User: The target is an RNA-binding protein from an Alphaproteobacteria bacterium.

Target sequence: MHRKNGAGIFHRHGRTSILPANKQSEARTPERRCIVSGEILPRDALIRFVVSPEGQLVFDVAEKLPGRGLWVRADAASLRQAIAKNSFARAARQKIELPEQLLEDVARQLAQRCIDLLGLARKSGAVAFGRAKVETQIKQGRTLLLICATEAGKDGKQTLHRLARALNPAVQSIDWLHSSELGLAFGAENVIHASVTQGRLADQILNAAMRLSAFRGEIHP

Starting minibinder sequence: MKSEEEMLKEVKEAVEKLVKDEEFKKMNEKEKQKKAWRIAKQLGPDNTPKLYALMMELLEEYENE

Modelled complex:
């Protein structure tokens, strides 16, 4: 079962995460301030931008670019407000050139990030795809992330999710990716079901997909 | 469009040239970032941020060797 709240499915690797339990209060996601609302949010609820050396706004989908981060809540409405209120220039204290289709560009890059991460997970041997292979992997008890295409039937999603949770209560499930996108990631035409067994990659995929869902719900009529 | 392998190869070659370039070695951090950005733009105008990020990561790895 997934939650619907306009920002997509929120899933966390709770106590079954491989994160060290060395400090109780320090096992939290770093926080950043949204330049639009002033709200302080966990970093995985935000998207990062930087200003290029030539004064252009650049979406930093992997969060690896050097420079001061400009953070916006990860949804289309917040990004629209940032554009309308000139929030990037104000926060950076300089003139900034914005791409003409920033919203669409962000959504496209988030989708591509998901595809790239899934491809990496496949190359590392951490992915099963196809209903039968996914069920076999789930029954082995090692599944950390269950992925169903948006086209998958509700009963099928629920059945797989319940099986996966019974064998690993910490499993997370997402259904925001199209079957064609999963196909691109895995070198197949259309993929309805997939599962991931490597925690770091599963976390990265989940985070990227949740951000993408926030933009897809707002951009597509 | 270039494959991901081709882009990676080109970035690696560009970084290898940069780390041997005496003018680049003398640059401060802002100057290095501008140079890397320009090269990334030349290598792939449609993928400049991704190429730039990769270049900066590789340059940091060379400094830590």
């Amino acid at each position: 079962m997934h939650r619907k709240n306009g920002a997509g499915i929120f899933h966390r690797h709770g106590r079954t995460s491989i994160l060290p339990a060395n400090k109780q209060s320090e096992a939290r996601t770093p926080e950043r301030r949204c330049i639009v609302s002033g709200e302080i949010l966990p970093r995985d609820a935000l998207i990062r931008f930087v200003v290029s050396p030539e004064g252009q706004l650049v979406f930093d989908v992997a969060e690896k670019l050097p420079g001061r981060g400009l953070w916006v809540r990860a949804d289309a409405a917040s990004l629209r407000q940032a554009i309308a209120k000139n929030s990037f220039a104000r926060a950076a204290r300089q003139k900034i050139e914005l791409p003409e289709q920033l919203l669409e560009d962000v959504a496209r890059q988030l989708a591509q990030r998901c595809i790239d991460l899934l491809g990496l997970a496949r190359k590392s041997g951490a992915v099963a795809f196809g209903r039968a292979k996914v069920e076999t992997q789930i029954k082995q008890g090692r599944t950390l992330l269950l992925i169903c295409a948006t086209e998958a039937g509700k009963d099928g999603k629920q059945t797989l999710h319940r099986l996966a949770r019974a064998l690993n209560p910490a499993v997370q499930s997402i259904d925001w990716l199209h079957s064609s996108e999963l196909g691109l990631a895995f070198g197949a035409e259309n993929v309805i079901h997939a599962s991931v067994t490597q925690g770091r990659l599963a976390d990265q995929i989940l985070n990227a997909a949740m951000r993408l869902s926030a933009f897809r719900g707002e951009i597509h009529p | 469009m270039k494959s991901e392998e081709e882009m990676l190869k080109e970035v690696k070659e560009a970084v290898e040239k940069l780390v041997k370039d005496e003018e680049f070695k003398k640059m401060n951090e802002k100057e290095k970032q501008k140079k890397a950005w320009r090269i990334a733009k030349q290598l792939g105008p449609d993928n400049t941020p991704k190429l730039y990020a990769l270049m900066m990561e590789l340059l940091e790895e060379y400094e830590n060797e």

Advisor: All the structures and binding outcomes that follow are computed predictions, not experimental measurements.

User: What does Glu61→Asp do in the binder's fourth helix?

Advisor: This variant is predicted to bind about as well as the starting design, which stays in place. Glu61 has no stable contact with the target, so shortening it has little obvious to disturb. The variant's placement is uncertain, leaving the aspartate's contacts unknown.

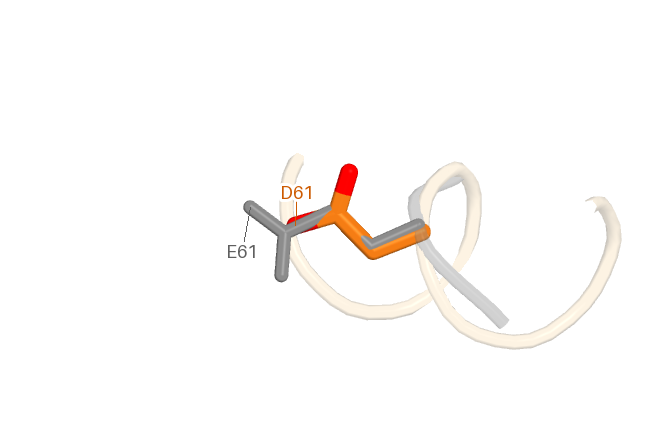
Glu61→Asp laid onto the earlier pose, with the old side chain gray and the new one orange; target residues, blue in close-ups, are too distant to appear. Dashes in these pictures mark polar contacts in a single prediction; the text counts only contacts that most of the models share.

User: And Lys34→Phe, in the third helix?

Advisor: Predicted binding is essentially unchanged, and the substitution is not kept. Lys34 rests against the target's Pro53. An aromatic ring could in principle do the same, but there is no reliable pose to show whether it does.

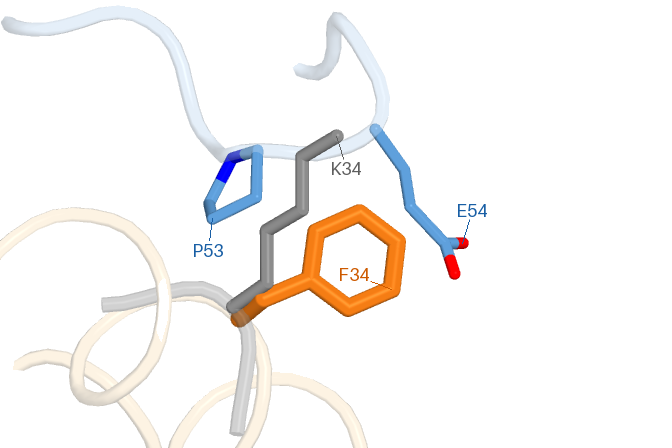
Lys34→Phe with the target's Pro53 and Glu54.

User: What about Lys50→Glu, in the fourth helix?

Advisor: It is predicted to bind far better and becomes the best design so far. Lys50 forms a salt bridge with the target's Asp116, whereas the glutamate only grazes the target's Leu65. The binder shifts: its Gln33 gains contact with the target's Pro53 and its Pro49 with Leu65, while its Ala53 and Met56 leave Leu65 and Pro66, respectively. Giving up a salt bridge does not explain a gain, so the benefit may lie in the new placement.

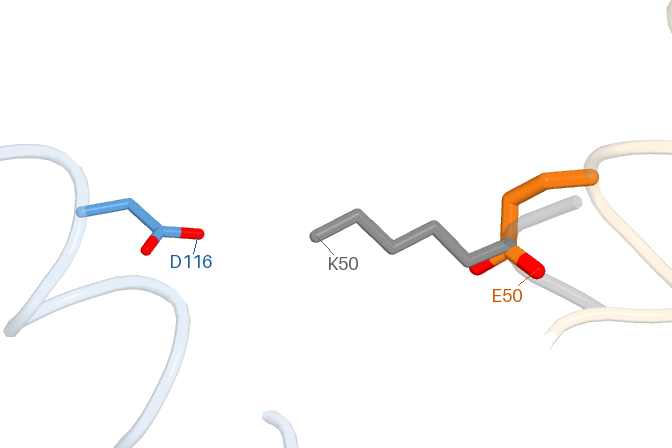
Lys50→Glu with the target's Asp116.

User: How does Arg38→Lys fare in the third helix?

Advisor: The variant is predicted to bind worse, so Arg38 stays. In the best design so far, the arginine makes a salt bridge with the target's Glu54. Lysine keeps the charge but finds no lasting partner, and the pose moves. Arginine's longer reach and broader hydrogen-bonding group probably matter here.

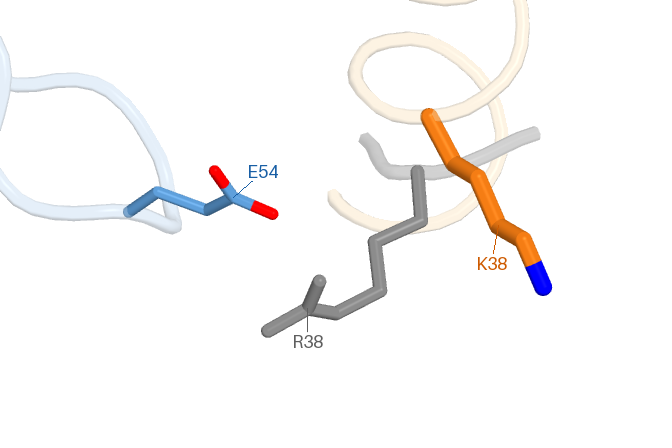
Arg38→Lys with the target's Glu54.

User: What happens with Pro49→Phe, in the fourth helix?

Advisor: The prediction is for far worse binding, and the proline is retained. Pro49 nestles against the target's Val58 and Leu65. Phenylalanine is also nonpolar, but it may be too bulky for that spot, and it removes proline's restraint on the backbone. Both ideas are inferences, since the variant has no dependable pose.

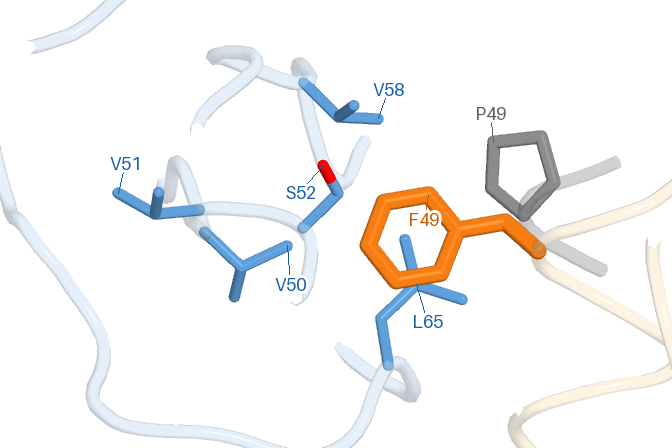
Pro49→Phe with the target's Val50, Val51, Ser52, Val58 and Leu65.

User: And Gln33→Met, in the third helix?

Advisor: This one is predicted to bind worse and is set aside. Gln33 lies against the target's Pro53, while methionine meets its Pro66 in a shifted pose. The binder's Glu50 gains a salt bridge with the target's Arg108, but the bridge from its Arg38 to Glu54 disappears, as does packing by its Pro49 on Leu65 and its Tyr52 on Pro66. The losses apparently outweigh the gains.

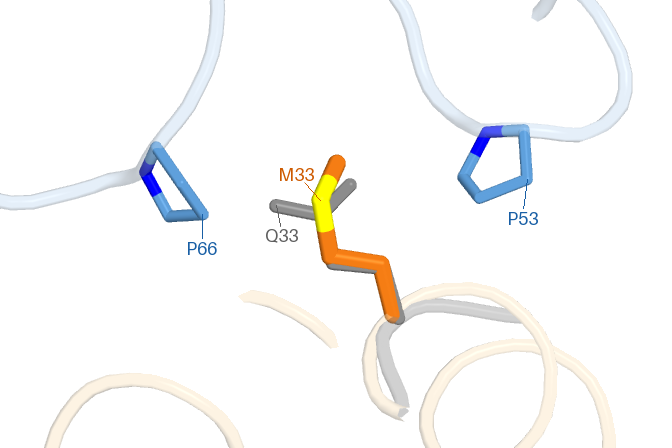
Gln33→Met with the target's Pro53 and Pro66, the old binder laid onto the new pose.

User: What does Arg38→Tyr do?

Advisor: It is predicted to bind far worse, so arginine again stays. Tyrosine cannot replace the salt bridge to the target's Glu54, and the variant cannot be placed with confidence. Taken with the lysine variant, this suggests that both arginine's charge and its shape count in this pose.

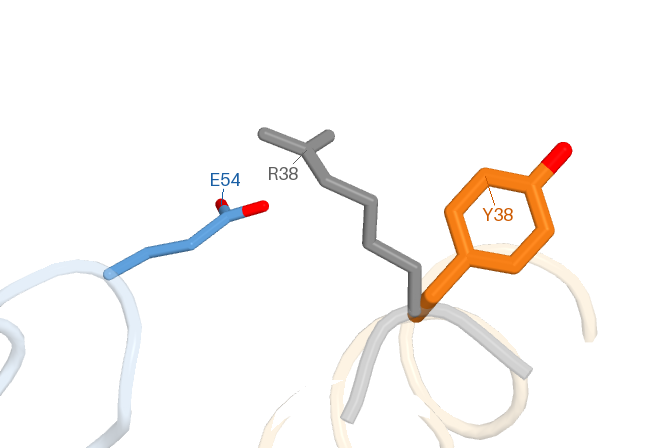
Arg38→Tyr with the target's Glu54.

User: How about Tyr52→Phe, in the fourth helix?

Advisor: Worse binding is predicted, and Tyr52 remains. Both rings sit against the target's Pro53 and Pro66, but elsewhere the binder's Gln33 leaves Pro53 and its Arg38 loses the bridge to Glu54. The hydroxyl may help position the binder, though no specific contact shows how.

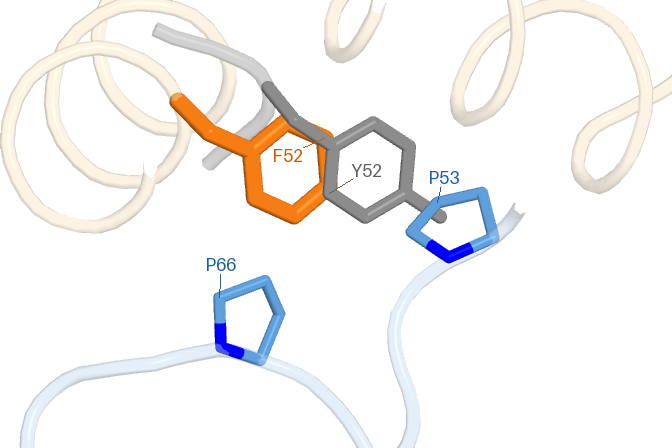
Tyr52→Phe with the target's Pro53 and Pro66.

User: What about Glu4→Arg, in the first helix?

Advisor: The variant is predicted to bind far better, making it the best design so far. Glu4 has no persistent contact, and in the starting design it sits near the like-charged Asp116 of the target. Arginine forms a salt bridge with that aspartate and leans against the target's Gln112.

The pose shifts too. The binder's Glu50 pairs with the target's Arg108, its Trp37 reaches Gln56, and its Gln33 moves from Pro53 to Pro66. The binder's Arg38 loses its bridge to Glu54 and its Pro49 leaves Leu65. Two complementary charge pairs on the target's helix plausibly more than repay those losses.

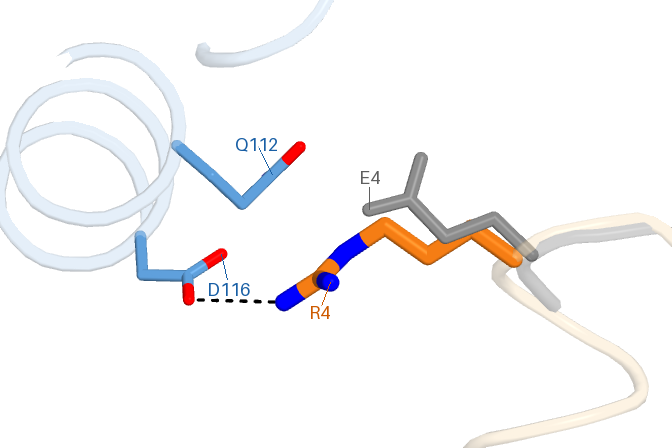
Glu4→Arg with the target's Gln112 and Asp116, the old binder laid onto the new pose.

User: And Arg4→Asp?

Advisor: Binding is predicted to be far worse, so Arg4 is kept. Aspartate holds neither the target's Gln112 nor its Asp116, whose charge it would tend to repel. The binder moves, and its Glu50 loses the bridge to the target's Arg108, suggesting that Arg4 helps set the whole pose.

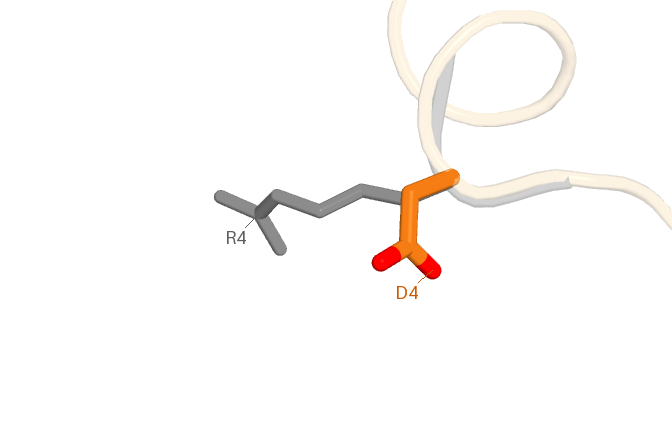
Arg4→Asp, the old binder laid onto the new pose, with no target residue near enough to draw.

User: What comes of Glu57→Leu, in the fourth helix?

Advisor: It is predicted to bind worse and is not carried forward. Glu57 lies close to the target's negatively charged Asp60. Leucine removes that apparent repulsion and makes contact with the target's Ala62 and Lys64. These changes look favorable, so the contacts leave the outcome unexplained.

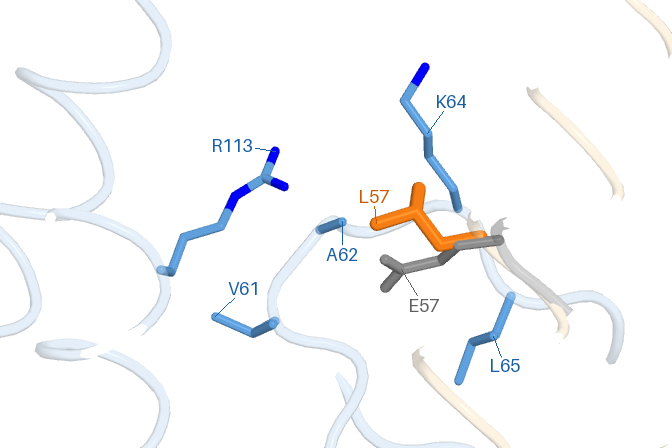
Glu57→Leu with the target's Val61, Ala62, Lys64, Leu65 and Arg113.

User: And Glu60→Ile, along the same helix?

Advisor: This variant is predicted to bind better and takes over as the best design so far. The binder's Glu60 just brushes the target's Lys64, and isoleucine lightly touches both Lys64 and Pro66. A nonpolar side chain may suit the proline ring and the lysine's hydrocarbon stem, though such faint contacts are only a partial explanation.

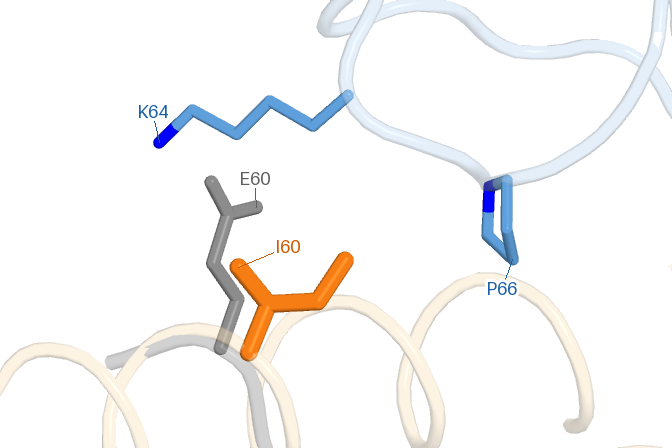
Glu60→Ile with the target's Lys64 and Pro66.

User: What does the binder's Ala53→Glu do, also in the fourth helix?

Advisor: The predictions have it binding worse, so alanine stays. Ala53 sits against the target's Leu65. Glutamate keeps that contact but brings a negative charge close to the target's Asp60. The binder's Glu57 moves away from Asp60 to meet Ala62, and its Ile60 settles against Lys64, but these gains seem not to offset a charge at this snug, partly nonpolar spot.

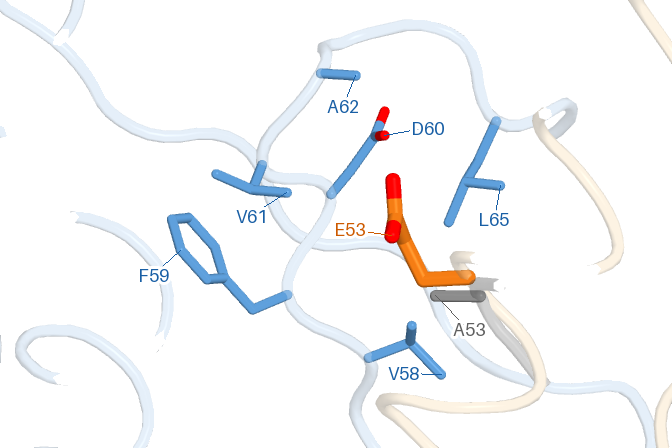
The binder's Ala53→Glu with the target's Val58, Phe59, Asp60, Val61, Ala62 and Leu65.

User: How does Tyr52→Met fare?

Advisor: It is predicted to bind far worse and is dropped. In the best design so far, Tyr52 rests on the target's Pro53 and Val58, while the methionine variant has no trustworthy pose. Phenylalanine's smaller penalty, though in an earlier design, suggests that a flat, rigid ring matters and the hydroxyl adds something further.

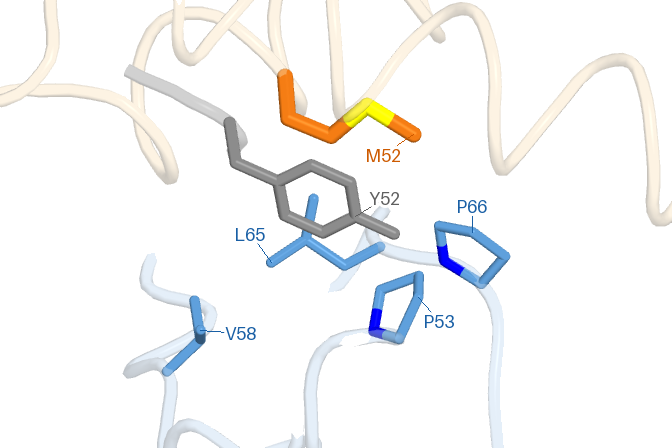
Tyr52→Met with the target's Pro53, Val58, Leu65 and Pro66.

User: And Met1→Gly, at the binder's N-terminus?

Advisor: No real change in binding is predicted, and Met1 is left in place. Neither residue engages the target consistently. A hydrogen bond from the binder's Trp37 to the target's Glu54 drops out, with no evident cost.

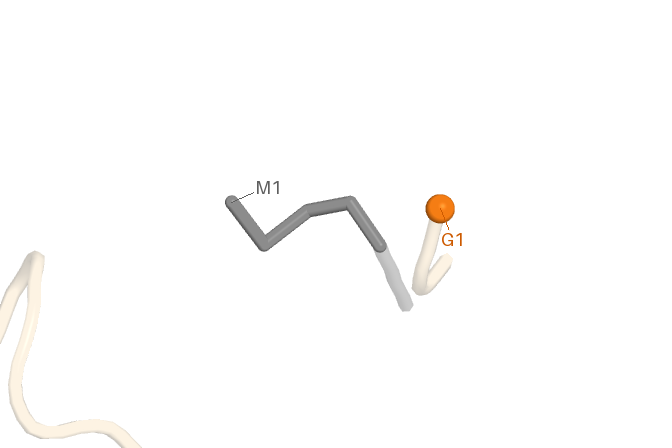
Met1→Gly, with no target residue near enough to draw.

User: What about Arg4→Pro?

Advisor: The variant is predicted to bind far worse, and arginine stays. Proline loses both the contact with the target's Gln112 and the salt bridge to its Asp116, and it might also disturb the first helix. Because proline is uncharged, the result suggests that avoiding repulsion is not enough and that arginine actively contributes.

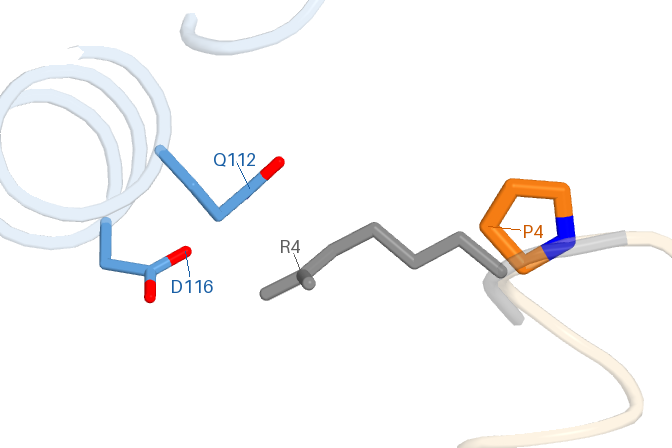
Arg4→Pro with the target's Gln112 and Asp116.

User: What happens with Glu50→Lys?

Advisor: Restoring the original lysine is predicted to make binding worse, so Glu50 is retained. The glutamate now bridges to the target's Arg108 and lies against its Gln109. Lysine makes no stable contact and does not recover its old bridge to the target's Asp116. An acidic side chain appears to be the better match beside Arg108.

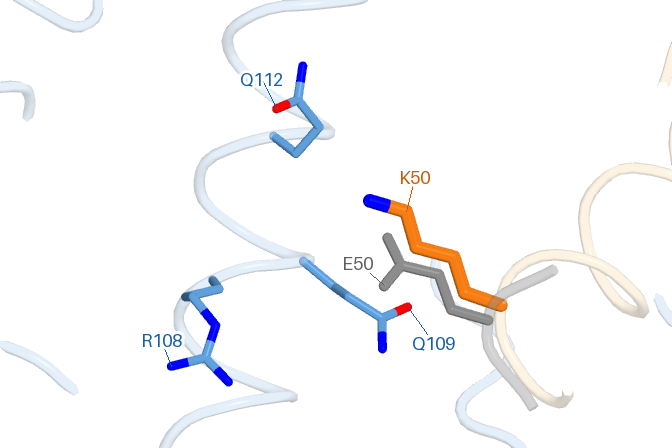
Glu50→Lys with the target's Arg108, Gln109 and Gln112.

User: And Glu16→Ala, in the first helix?

Advisor: Predicted binding stays about level, and the substitution is not adopted. Neither side chain has a lasting contact with the target, consistent with a position outside the interface.

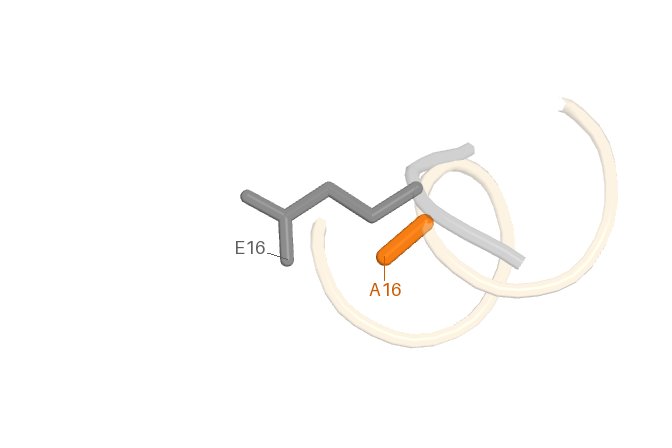
Glu16→Ala, with no target residue near enough to draw.

User: Which design is best overall?

Advisor: The one carrying Glu4→Arg, Lys50→Glu and Glu60→Ile. It is predicted to bind far better than the starting design, and its interface is modelled with confidence.

Final sequence: MKSREEMLKEVKEAVEKLVKDEEFKKMNEKEKQKKAWRIAKQLGPDNTPELYALMMELLIEYENE

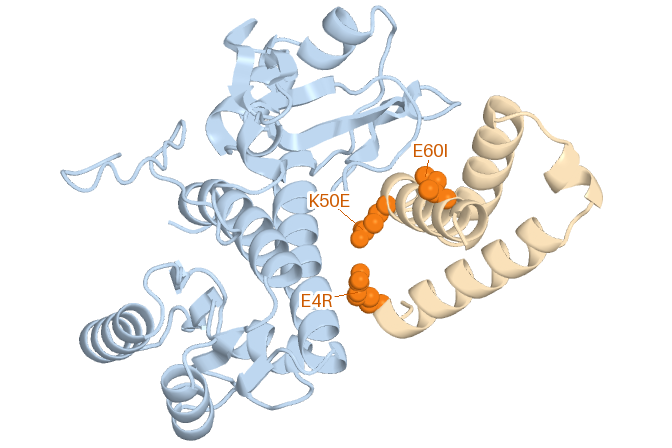
The final complex, with the target pale blue, the binder pale orange and the side chains that differ from the start as orange spheres.

User: What does this target want from a binder?

Advisor: The predictions favor complementary charges along the target's helix: arginine at binder position 4 for Asp116 and Gln112, and glutamate at position 50 for Arg108 and Gln109.

They also favor close packing on the neighboring strands and loops. The binder's Tyr52 covers the target's Pro53 and Val58, its compact Pro49 meets Val58, and its small Ala53 meets Leu65. Isoleucine is preferred to glutamate at binder position 60, and glutamine to methionine at 33, both near the target's Pro66. The binder's Trp37 spans the target's Ser52, Pro53, Glu54 and Gln56, and its Met56 touches Pro66, although neither is tested by substitution. Arginine is preferred at binder position 38, but that evidence comes from an earlier pose in which it reaches the target's Glu54.

On the binder, the predictions argue against an acid or proline at position 4, lysine at 50, a bulky ring at 49, an acid at 53 and replacing the tyrosine at 52. They also disfavor leucine at 57 despite its added contacts, so more nonpolar contact does not by itself mean better predicted binding.